# Fitting an antibody to a DUF4031 protein

A histidine on a helix lies at the heart of this site on a bacterial DUF4031 domain-containing protein. The starting antibody Fv meets it with two aromatic rings and a backbone hydrogen bond. All structures and outcomes here are computed, not measured.

Target: MILTDKGGHLVSDTSLEELHGFAVHIGLRRSWFQGVRKRHPHYDLTTPRKRSQAVAAGAVVVSSKELVRRMKKITFKARLVI

Starting binder: VH: QVQLQESGPGLVKPSETLSLTCTVSGFSTLDYFVHWVRQAPGKGLEWLGVIFDADDTYYNTPFTSRLTISVDTSKNQFSLKLSSVTAADTAVYYCARATYLGFDHWGQGTLVTVSS VL: EIVLTQSPDFQSVTPKEKVTITCRASQSVFNFLHWYQQKPDQSPKLLIKHASTLQSGIPSRFSGSGSGTDFTLTINSLEAEDAATYYCQQDYELPFTFGQGTKLEIK

The two are predicted to dock like this:
Amino acid sequence: MILTDKGGHLVSDTSLEELHGFAVHIGLRRSWFQGVRKRHPHYDLTTPRKRSQAVAAGAVVVSSKELVRRMKKITFKARLVI
Amino acid sequence: QVQLQESGPGLVKPSETLSLTCTVSGFSTLDYFVHWVRQAPGKGLEWLGVIFDADDTYYNTPFTSRLTISVDTSKNQFSLKLSSVTAADTAVYYCARATYLGFDHWGQGTLVTVSS
Amino acid sequence: EIVLTQSPDFQSVTPKEKVTITCRASQSVFNFLHWYQQKPDQSPKLLIKHASTLQSGIPSRFSGSGSGTDFTLTINSLEAEDAATYYCQQDYELPFTFGQGTKLEIK
Repeated sequence: MILTDKGGHLVSDTSLEELHGFAVHIGLRRSWFQGVRKRHPHYDLTTPRKRSQAVAAGAVVVSSKELVRRMKKITFKARLVI
Repeated sequence: QVQLQESGPGLVKPSETLSLTCTVSGFSTLDYFVHWVRQAPGKGLEWLGVIFDADDTYYNTPFTSRLTISVDTSKNQFSLKLSSVTAADTAVYYCARATYLGFDHWGQGTLVTVSS
Repeated sequence: EIVLTQSPDFQSVTPKEKVTITCRASQSVFNFLHWYQQKPDQSPKLLIKHASTLQSGIPSRFSGSGSGTDFTLTINSLEAEDAATYYCQQDYELPFTFGQGTKLEIK
């Protein structure tokens, strides 16, 4: 699931691959991907139009707290799948 | 009902600019992205480019110097201009609506022939 | 850019037989791989999205499988109207690319 919050973070609760494939469709460049070192892999939606485009493409709006909570879930799942 | 329709001249002279219009209905041009794809006679599909916003485009590498894609949201129209055409640019030109789940709607295509 | 190579380029098949078409990507596209059908003088038509999800309105004899670099389109019990050219397409990375196509003819 692709998630976003009021702060304009775009993340996936499933995989980095889902996030990257979604991002390219709404015109986000791969080089804008960030936050890996801080364990917060994301893209920034820096304009209201880009946020609207993300939601129209299927991103689900959640609170920033819920977004962080779901991102922790991905980290555990990925580590368990060695 | 989502619809896309390409239009433009069927014949263009070498070295001139090919100019096409894609008129759309049934979806918001602010929310959905339209891509351009072409197909030379008897050949495969070739992706040309996309417009994400009025000032945000991406063109396939061979076309970066010759291709301009634009949108007029008030007319529900996308435009393609390809400058300095040669016989190699003879093709059926399509516009297509993308989702991240593929190109789900295509125009009927318009043949452009580059010939003297 | 990501190159998609289809196999075979051409196949002549008997109705009711099973047909398999492959698409190999030069690097992983994960599941961002779609299949299209194009009949003569028609626009491409989306068949399979995200490697394996059947597009609405497409007959269940069509199926897709694979992930990463190796993908397969299968037509179970081929019908005469399935004579067409089939293309795979990746949308994981710009520029988006198509395979060279596989033409199916009916014997």

H: and L: mark the binder's heavy and light chains, each numbered sequentially; unprefixed residues belong to the target. Each candidate is compared with the parent sequence, the best design so far.

## Candidate 1

Does the binder hold the target more tightly with H:aspartate 56 to glycine and H:tyrosine 100 to tryptophan?

Prediction: Yes, it binds more tightly, and both mutations carry forward. In CDR-H3, the larger ring keeps Phe22 and His25 and also reaches Glu18. CDR-H2 loses its salt bridges to Arg29 and Arg49 and a backbone hydrogen bond to Gln53. Broader aromatic packing may outweigh these losses, though neither mutation is tested alone.

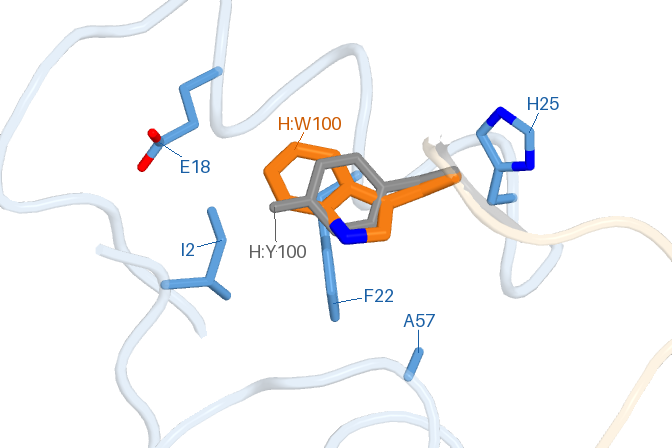
H:tyrosine 100 (gray) to tryptophan (orange), with target residues including Glu18, Phe22 and His25 in blue. Only one of the repeated predictions is pictured each time, with dashes for its possible hydrogen bonds; a bond that most other predictions lack is treated as absent in the text.

## Candidate 2

Statement: H:aspartate 55 to leucine, H:threonine 99 to serine and L:phenylalanine 30 to tyrosine would impair recognition. True?

Prediction: True, severely. H:55 in CDR-H2 has no lasting contact either way, H:99 keeps its backbone hydrogen bond to His25, and L:30 still rests on Glu17. Elsewhere, L:Asp91 loses His25 and L:Phe96 loses Val24. The damage may be indirect, and no single mutation can be blamed.

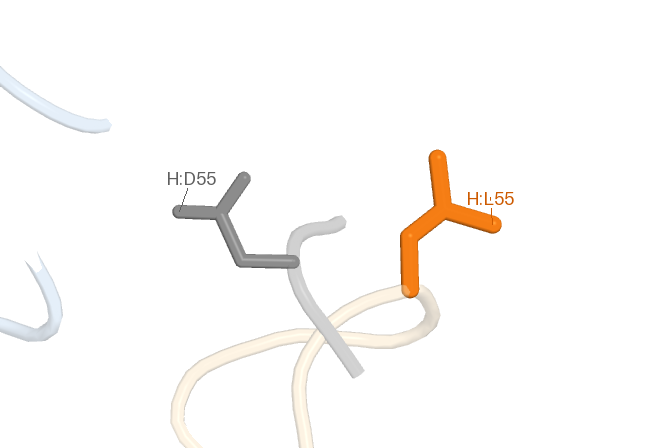
H:aspartate 55 to leucine, with the parent overlaid on the new pose and no target residue close enough to draw.

## Candidate 3

True or false: H:aspartate 31 to asparagine with H:phenylalanine 52 to aspartate would favor binding?

Prediction: False; the pair strongly disfavors it. In the parent sequence, H:Asp31 hydrogen-bonds to Ser52 and touches Ala56, while H:Phe52 in CDR-H2 covers Ile26 and Gly27. A charge probably suits that nonpolar patch poorly, but the candidate yields no reliable structure to check.

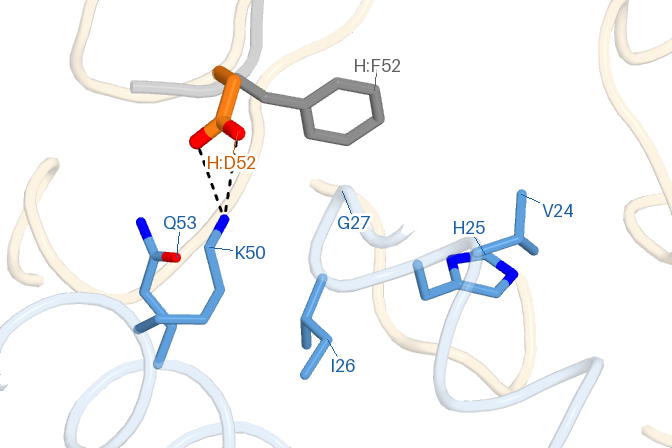
H:phenylalanine 52 to aspartate, near Ile26, Gly27 and Gln53.

## Candidate 4

How does L:tyrosine 92 to lysine change binding?

Prediction: It erodes binding. This CDR-L3 ring lies across Glu17, His20 and Gly21, whereas lysine only grazes Val24. H:Asp31 also loses Ala56. A flexible, charged chain seems a poor substitute for a flat ring against this helix.

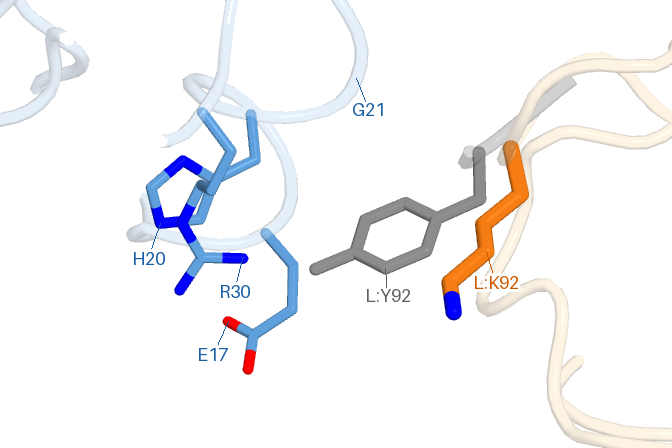
L:tyrosine 92 to lysine, beside Glu17, His20, Gly21 and Arg30.

## Candidate 5

Is binding increased, decreased or unchanged by L:phenylalanine 96 to alanine?

Prediction: Essentially unchanged, so the parent sequence stays. Alanine gives up this CDR-L3 ring's contacts with Val24 and His25, and L:Asp91 lets go of His25 too. Those contacts apparently contribute little.

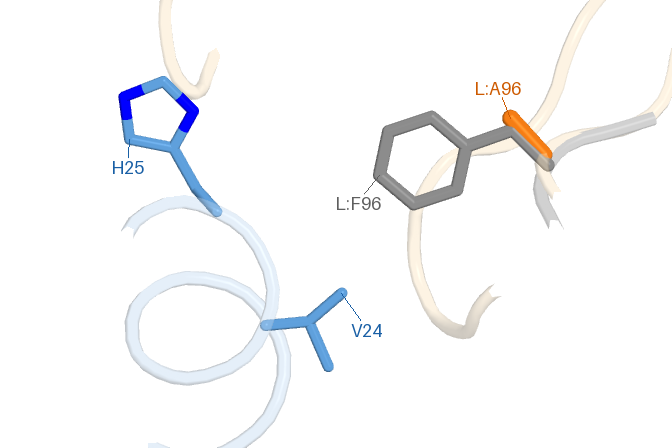
L:phenylalanine 96 to alanine, beside Val24 and His25.

## Candidate 6

Does a variant with H:aspartate 31 to tyrosine, H:glycine 56 to aspartate and L:leucine 94 to histidine bind more tightly?

Prediction: Yes, binding tightens, and all three are kept. In CDR-H1, tyrosine trades a hydrogen bond to Ser52 for packing along Ser52, Gln53 and Ala56. The restored H:Asp56 pairs with Arg29 and Lys50, and H:Asp53 regains its bridge to Arg49. L:His94 touches Val24 as leucine did, though CDR-L3 loses contacts with His25. Both the added ring and the charge pairing plausibly help.

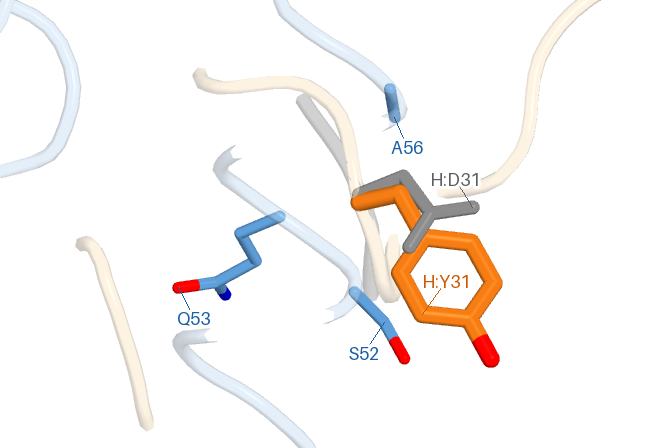
H:aspartate 31 to tyrosine, against Ser52, Gln53 and Ala56.

## Candidate 7

Statement: H:aspartate 53 to tryptophan, L:phenylalanine 32 to threonine and L:tyrosine 92 to threonine would impair recognition. True?

Prediction: True, greatly. The mutations remove the acid paired with Arg49 and two rings that together cover Glu17, Glu18, His20 and Gly21. The candidate cannot be placed on the target with confidence, so its new contacts are unknown.

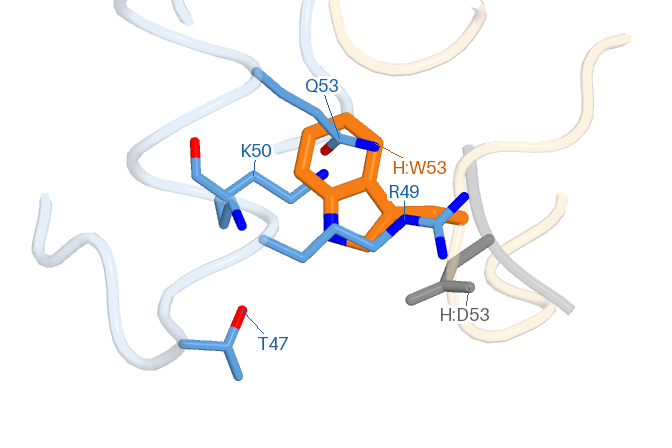
H:aspartate 53 to tryptophan, overlaid on the parent's pose near Arg49, Lys50 and Gln53.

## Candidate 8

True or false: H:threonine 29 to serine with H:aspartate 56 to asparagine would favor binding?

Prediction: False; it would disfavor binding. H:29 in CDR-H1 only brushes Arg49 either way. Neutral asparagine replaces salt bridges to Arg29 and Lys50 with a hydrogen bond to the Gly27 backbone. The lost charge is a likely cost, one that tryptophan may have masked in candidate 1.

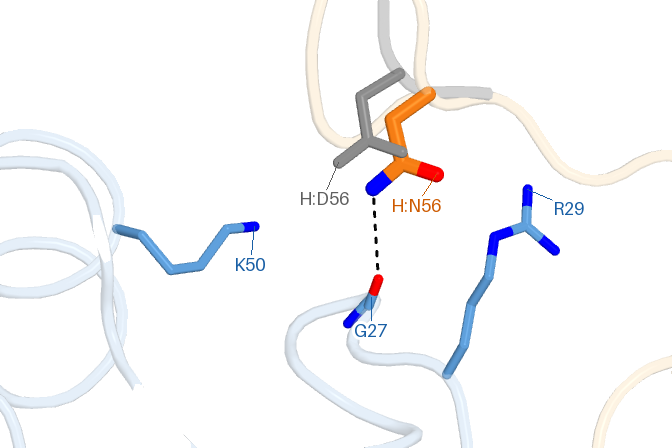
H:aspartate 56 to asparagine, near Gly27, Arg29 and Lys50.

## Candidate 9

Briefly, what does H:phenylalanine 33 to tyrosine do to binding?

Prediction: It erodes binding sharply. The CDR-H1 ring still sits against His25, Ile26 and Gln53. H:Leu30 loses a backbone hydrogen bond to Gln53, while L:Glu93 gains a salt bridge to Arg30. These shifts hardly explain so large a drop; perhaps the hydroxyl fits poorly here.

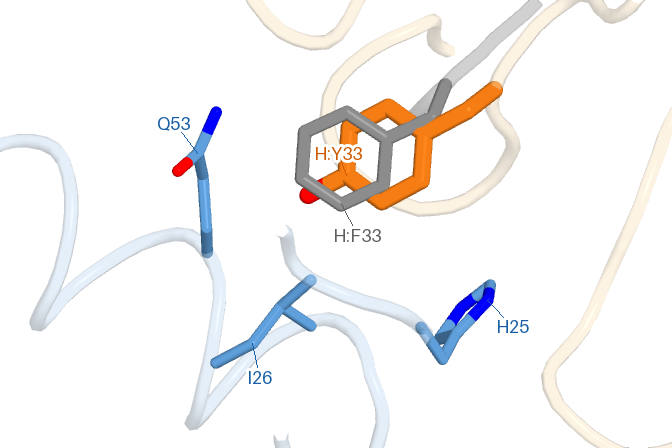
H:phenylalanine 33 to tyrosine, among His25, Ile26 and Gln53.

## Candidate 10

Do H:phenylalanine 33 to proline and H:tryptophan 100 to tyrosine leave binding increased, decreased or unchanged?

Prediction: Greatly decreased. Proline loses Ile26 and Gln53 and scarcely reaches His25, while tyrosine keeps Phe22 and His25 but loses Glu18. Thinner packing around the central histidine probably accounts for the result.

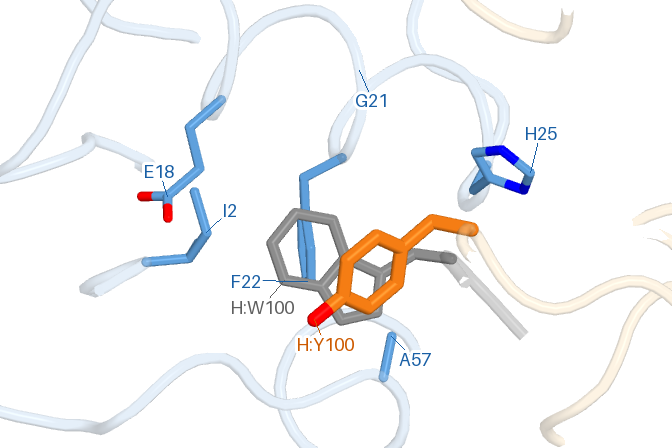
H:tryptophan 100 to tyrosine, beside Glu18, Phe22 and His25.

## Candidate 11

Does the L:aspartate 91 to threonine variant bind more tightly than the parent sequence?

Prediction: Yes, and it becomes the new parent. Either residue at this CDR-L3 position only skims Gly21 and Val24, so contacts do not explain the gain. Threonine might avoid the cost of shielding an unpaired charge from water.

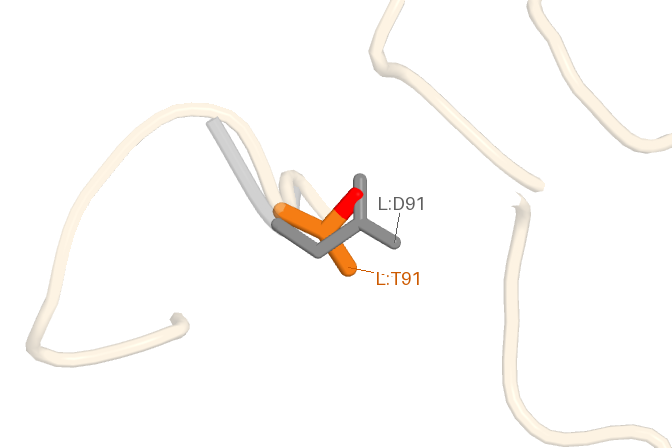
L:aspartate 91 to threonine, with no target residue close enough to draw.

## Candidate 12

Statement: L:tyrosine 92 to threonine with L:histidine 94 to methionine would impair recognition. True?

Prediction: True, recognition suffers. Methionine preserves the Val24 contact. Threonine merely grazes Val24, giving up tyrosine's packing against Glu17 and His20 and its backbone hydrogen bond to Arg30. Candidate 4 suggests that the missing ring contributes.

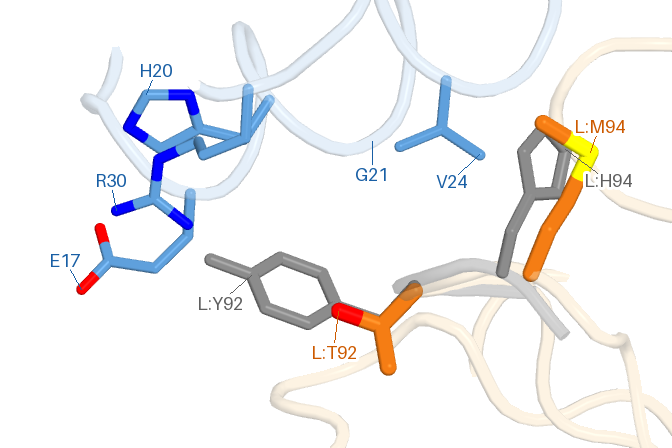
L:tyrosine 92 to threonine and L:histidine 94 to methionine, near Glu17, His20, Val24 and Arg30.

## Candidate 13

True or false: H:phenylalanine 52 to leucine would favor binding?

Prediction: False; binding weakens. Leucine keeps Gly27 but loses Ile26 and the backbone hydrogen bond to Gln53. A new bond from H:Tyr58 to the Gly27 backbone does not compensate. The position seems to need the ring's reach as well as its hydrophobicity.

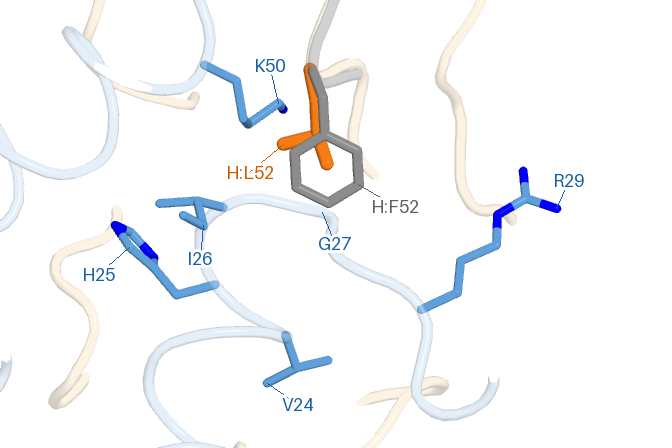
H:phenylalanine 52 to leucine, beside Ile26 and Gly27.

## Candidate 14

In short, how does H:leucine 30 to isoleucine affect binding?

Prediction: It leaves binding about as is, and leucine stays. Both residues make the same backbone hydrogen bond from CDR-H1 to Gln53, which probably explains why the altered branching matters little.

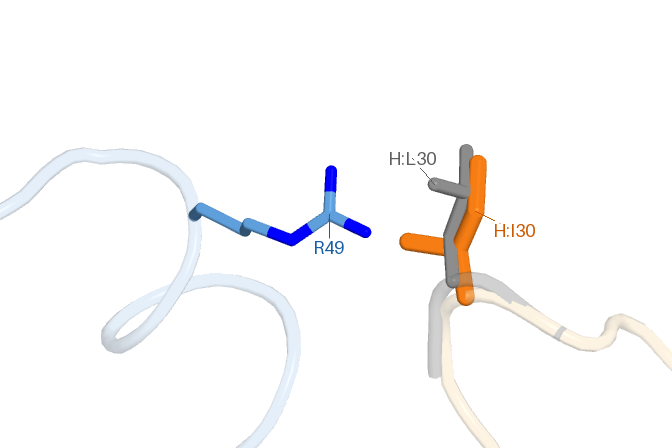
H:leucine 30 to isoleucine, near Arg49.

## Candidate 15

Is binding increased, decreased or unchanged by L:phenylalanine 32 to asparagine with L:histidine 94 to phenylalanine?

Prediction: Decreased. The CDR-L1 ring covers Glu18 and Gly21, while asparagine hardly reaches Gly21. L:94 still meets Val24, but H:Phe33 and H:Thr99 lose contacts with His25. Removing the L:32 ring is a plausible cause, though it is not tested alone.

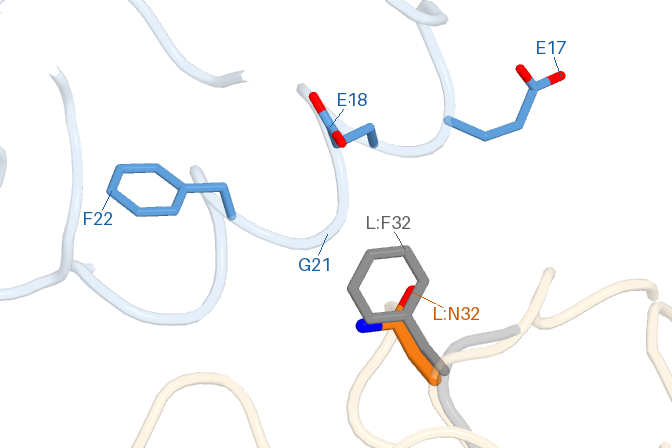
L:phenylalanine 32 to asparagine, near Glu17, Glu18, Gly21 and Phe22.

## What this target wants

Candidate 11 is the best design, with a confidently modelled interface and far better predicted binding than the start. It carries H:Tyr31, H:Trp100, L:Thr91 and L:His94.

Final binder: VH: QVQLQESGPGLVKPSETLSLTCTVSGFSTLYYFVHWVRQAPGKGLEWLGVIFDADDTYYNTPFTSRLTISVDTSKNQFSLKLSSVTAADTAVYYCARATWLGFDHWGQGTLVTVSS VL: EIVLTQSPDFQSVTPKEKVTITCRASQSVFNFLHWYQQKPDQSPKLLIKHASTLQSGIPSRFSGSGSGTDFTLTINSLEAEDAATYYCQQTYEHPFTFGQGTKLEIK

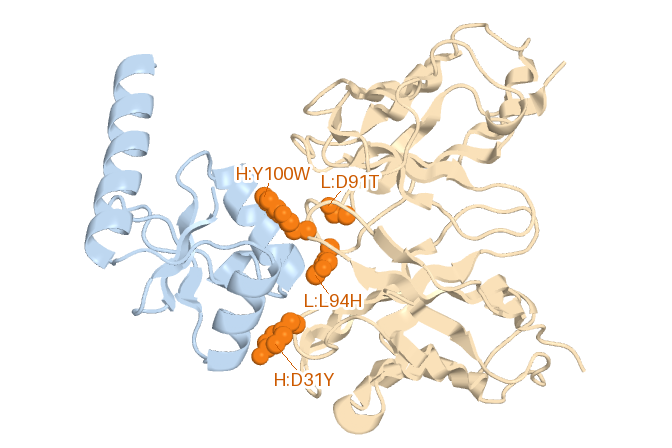
The final complex, with the target pale blue, the binder pale orange and side chains that differ from the start as orange spheres.

The predictions favor aromatic rings spread over the target's helices. Single mutations give the clearest support to H:Phe33 against His25, Ile26 and Gln53, H:Phe52 over Ile26 and Gly27, and L:Tyr92 along Glu17 and His20. Combined mutations suggest keeping H:Trp100, H:Tyr31 and L:Phe32, along with acids at H:53 and H:56 facing Arg49 and Arg29.

Threonine is preferred to aspartate at L:91, while L:96 tolerates alanine and H:30 tolerates isoleucine. The predictions argue against adding a hydroxyl at H:33, removing the salt-bridging acids, or replacing the key rings with smaller or charged side chains.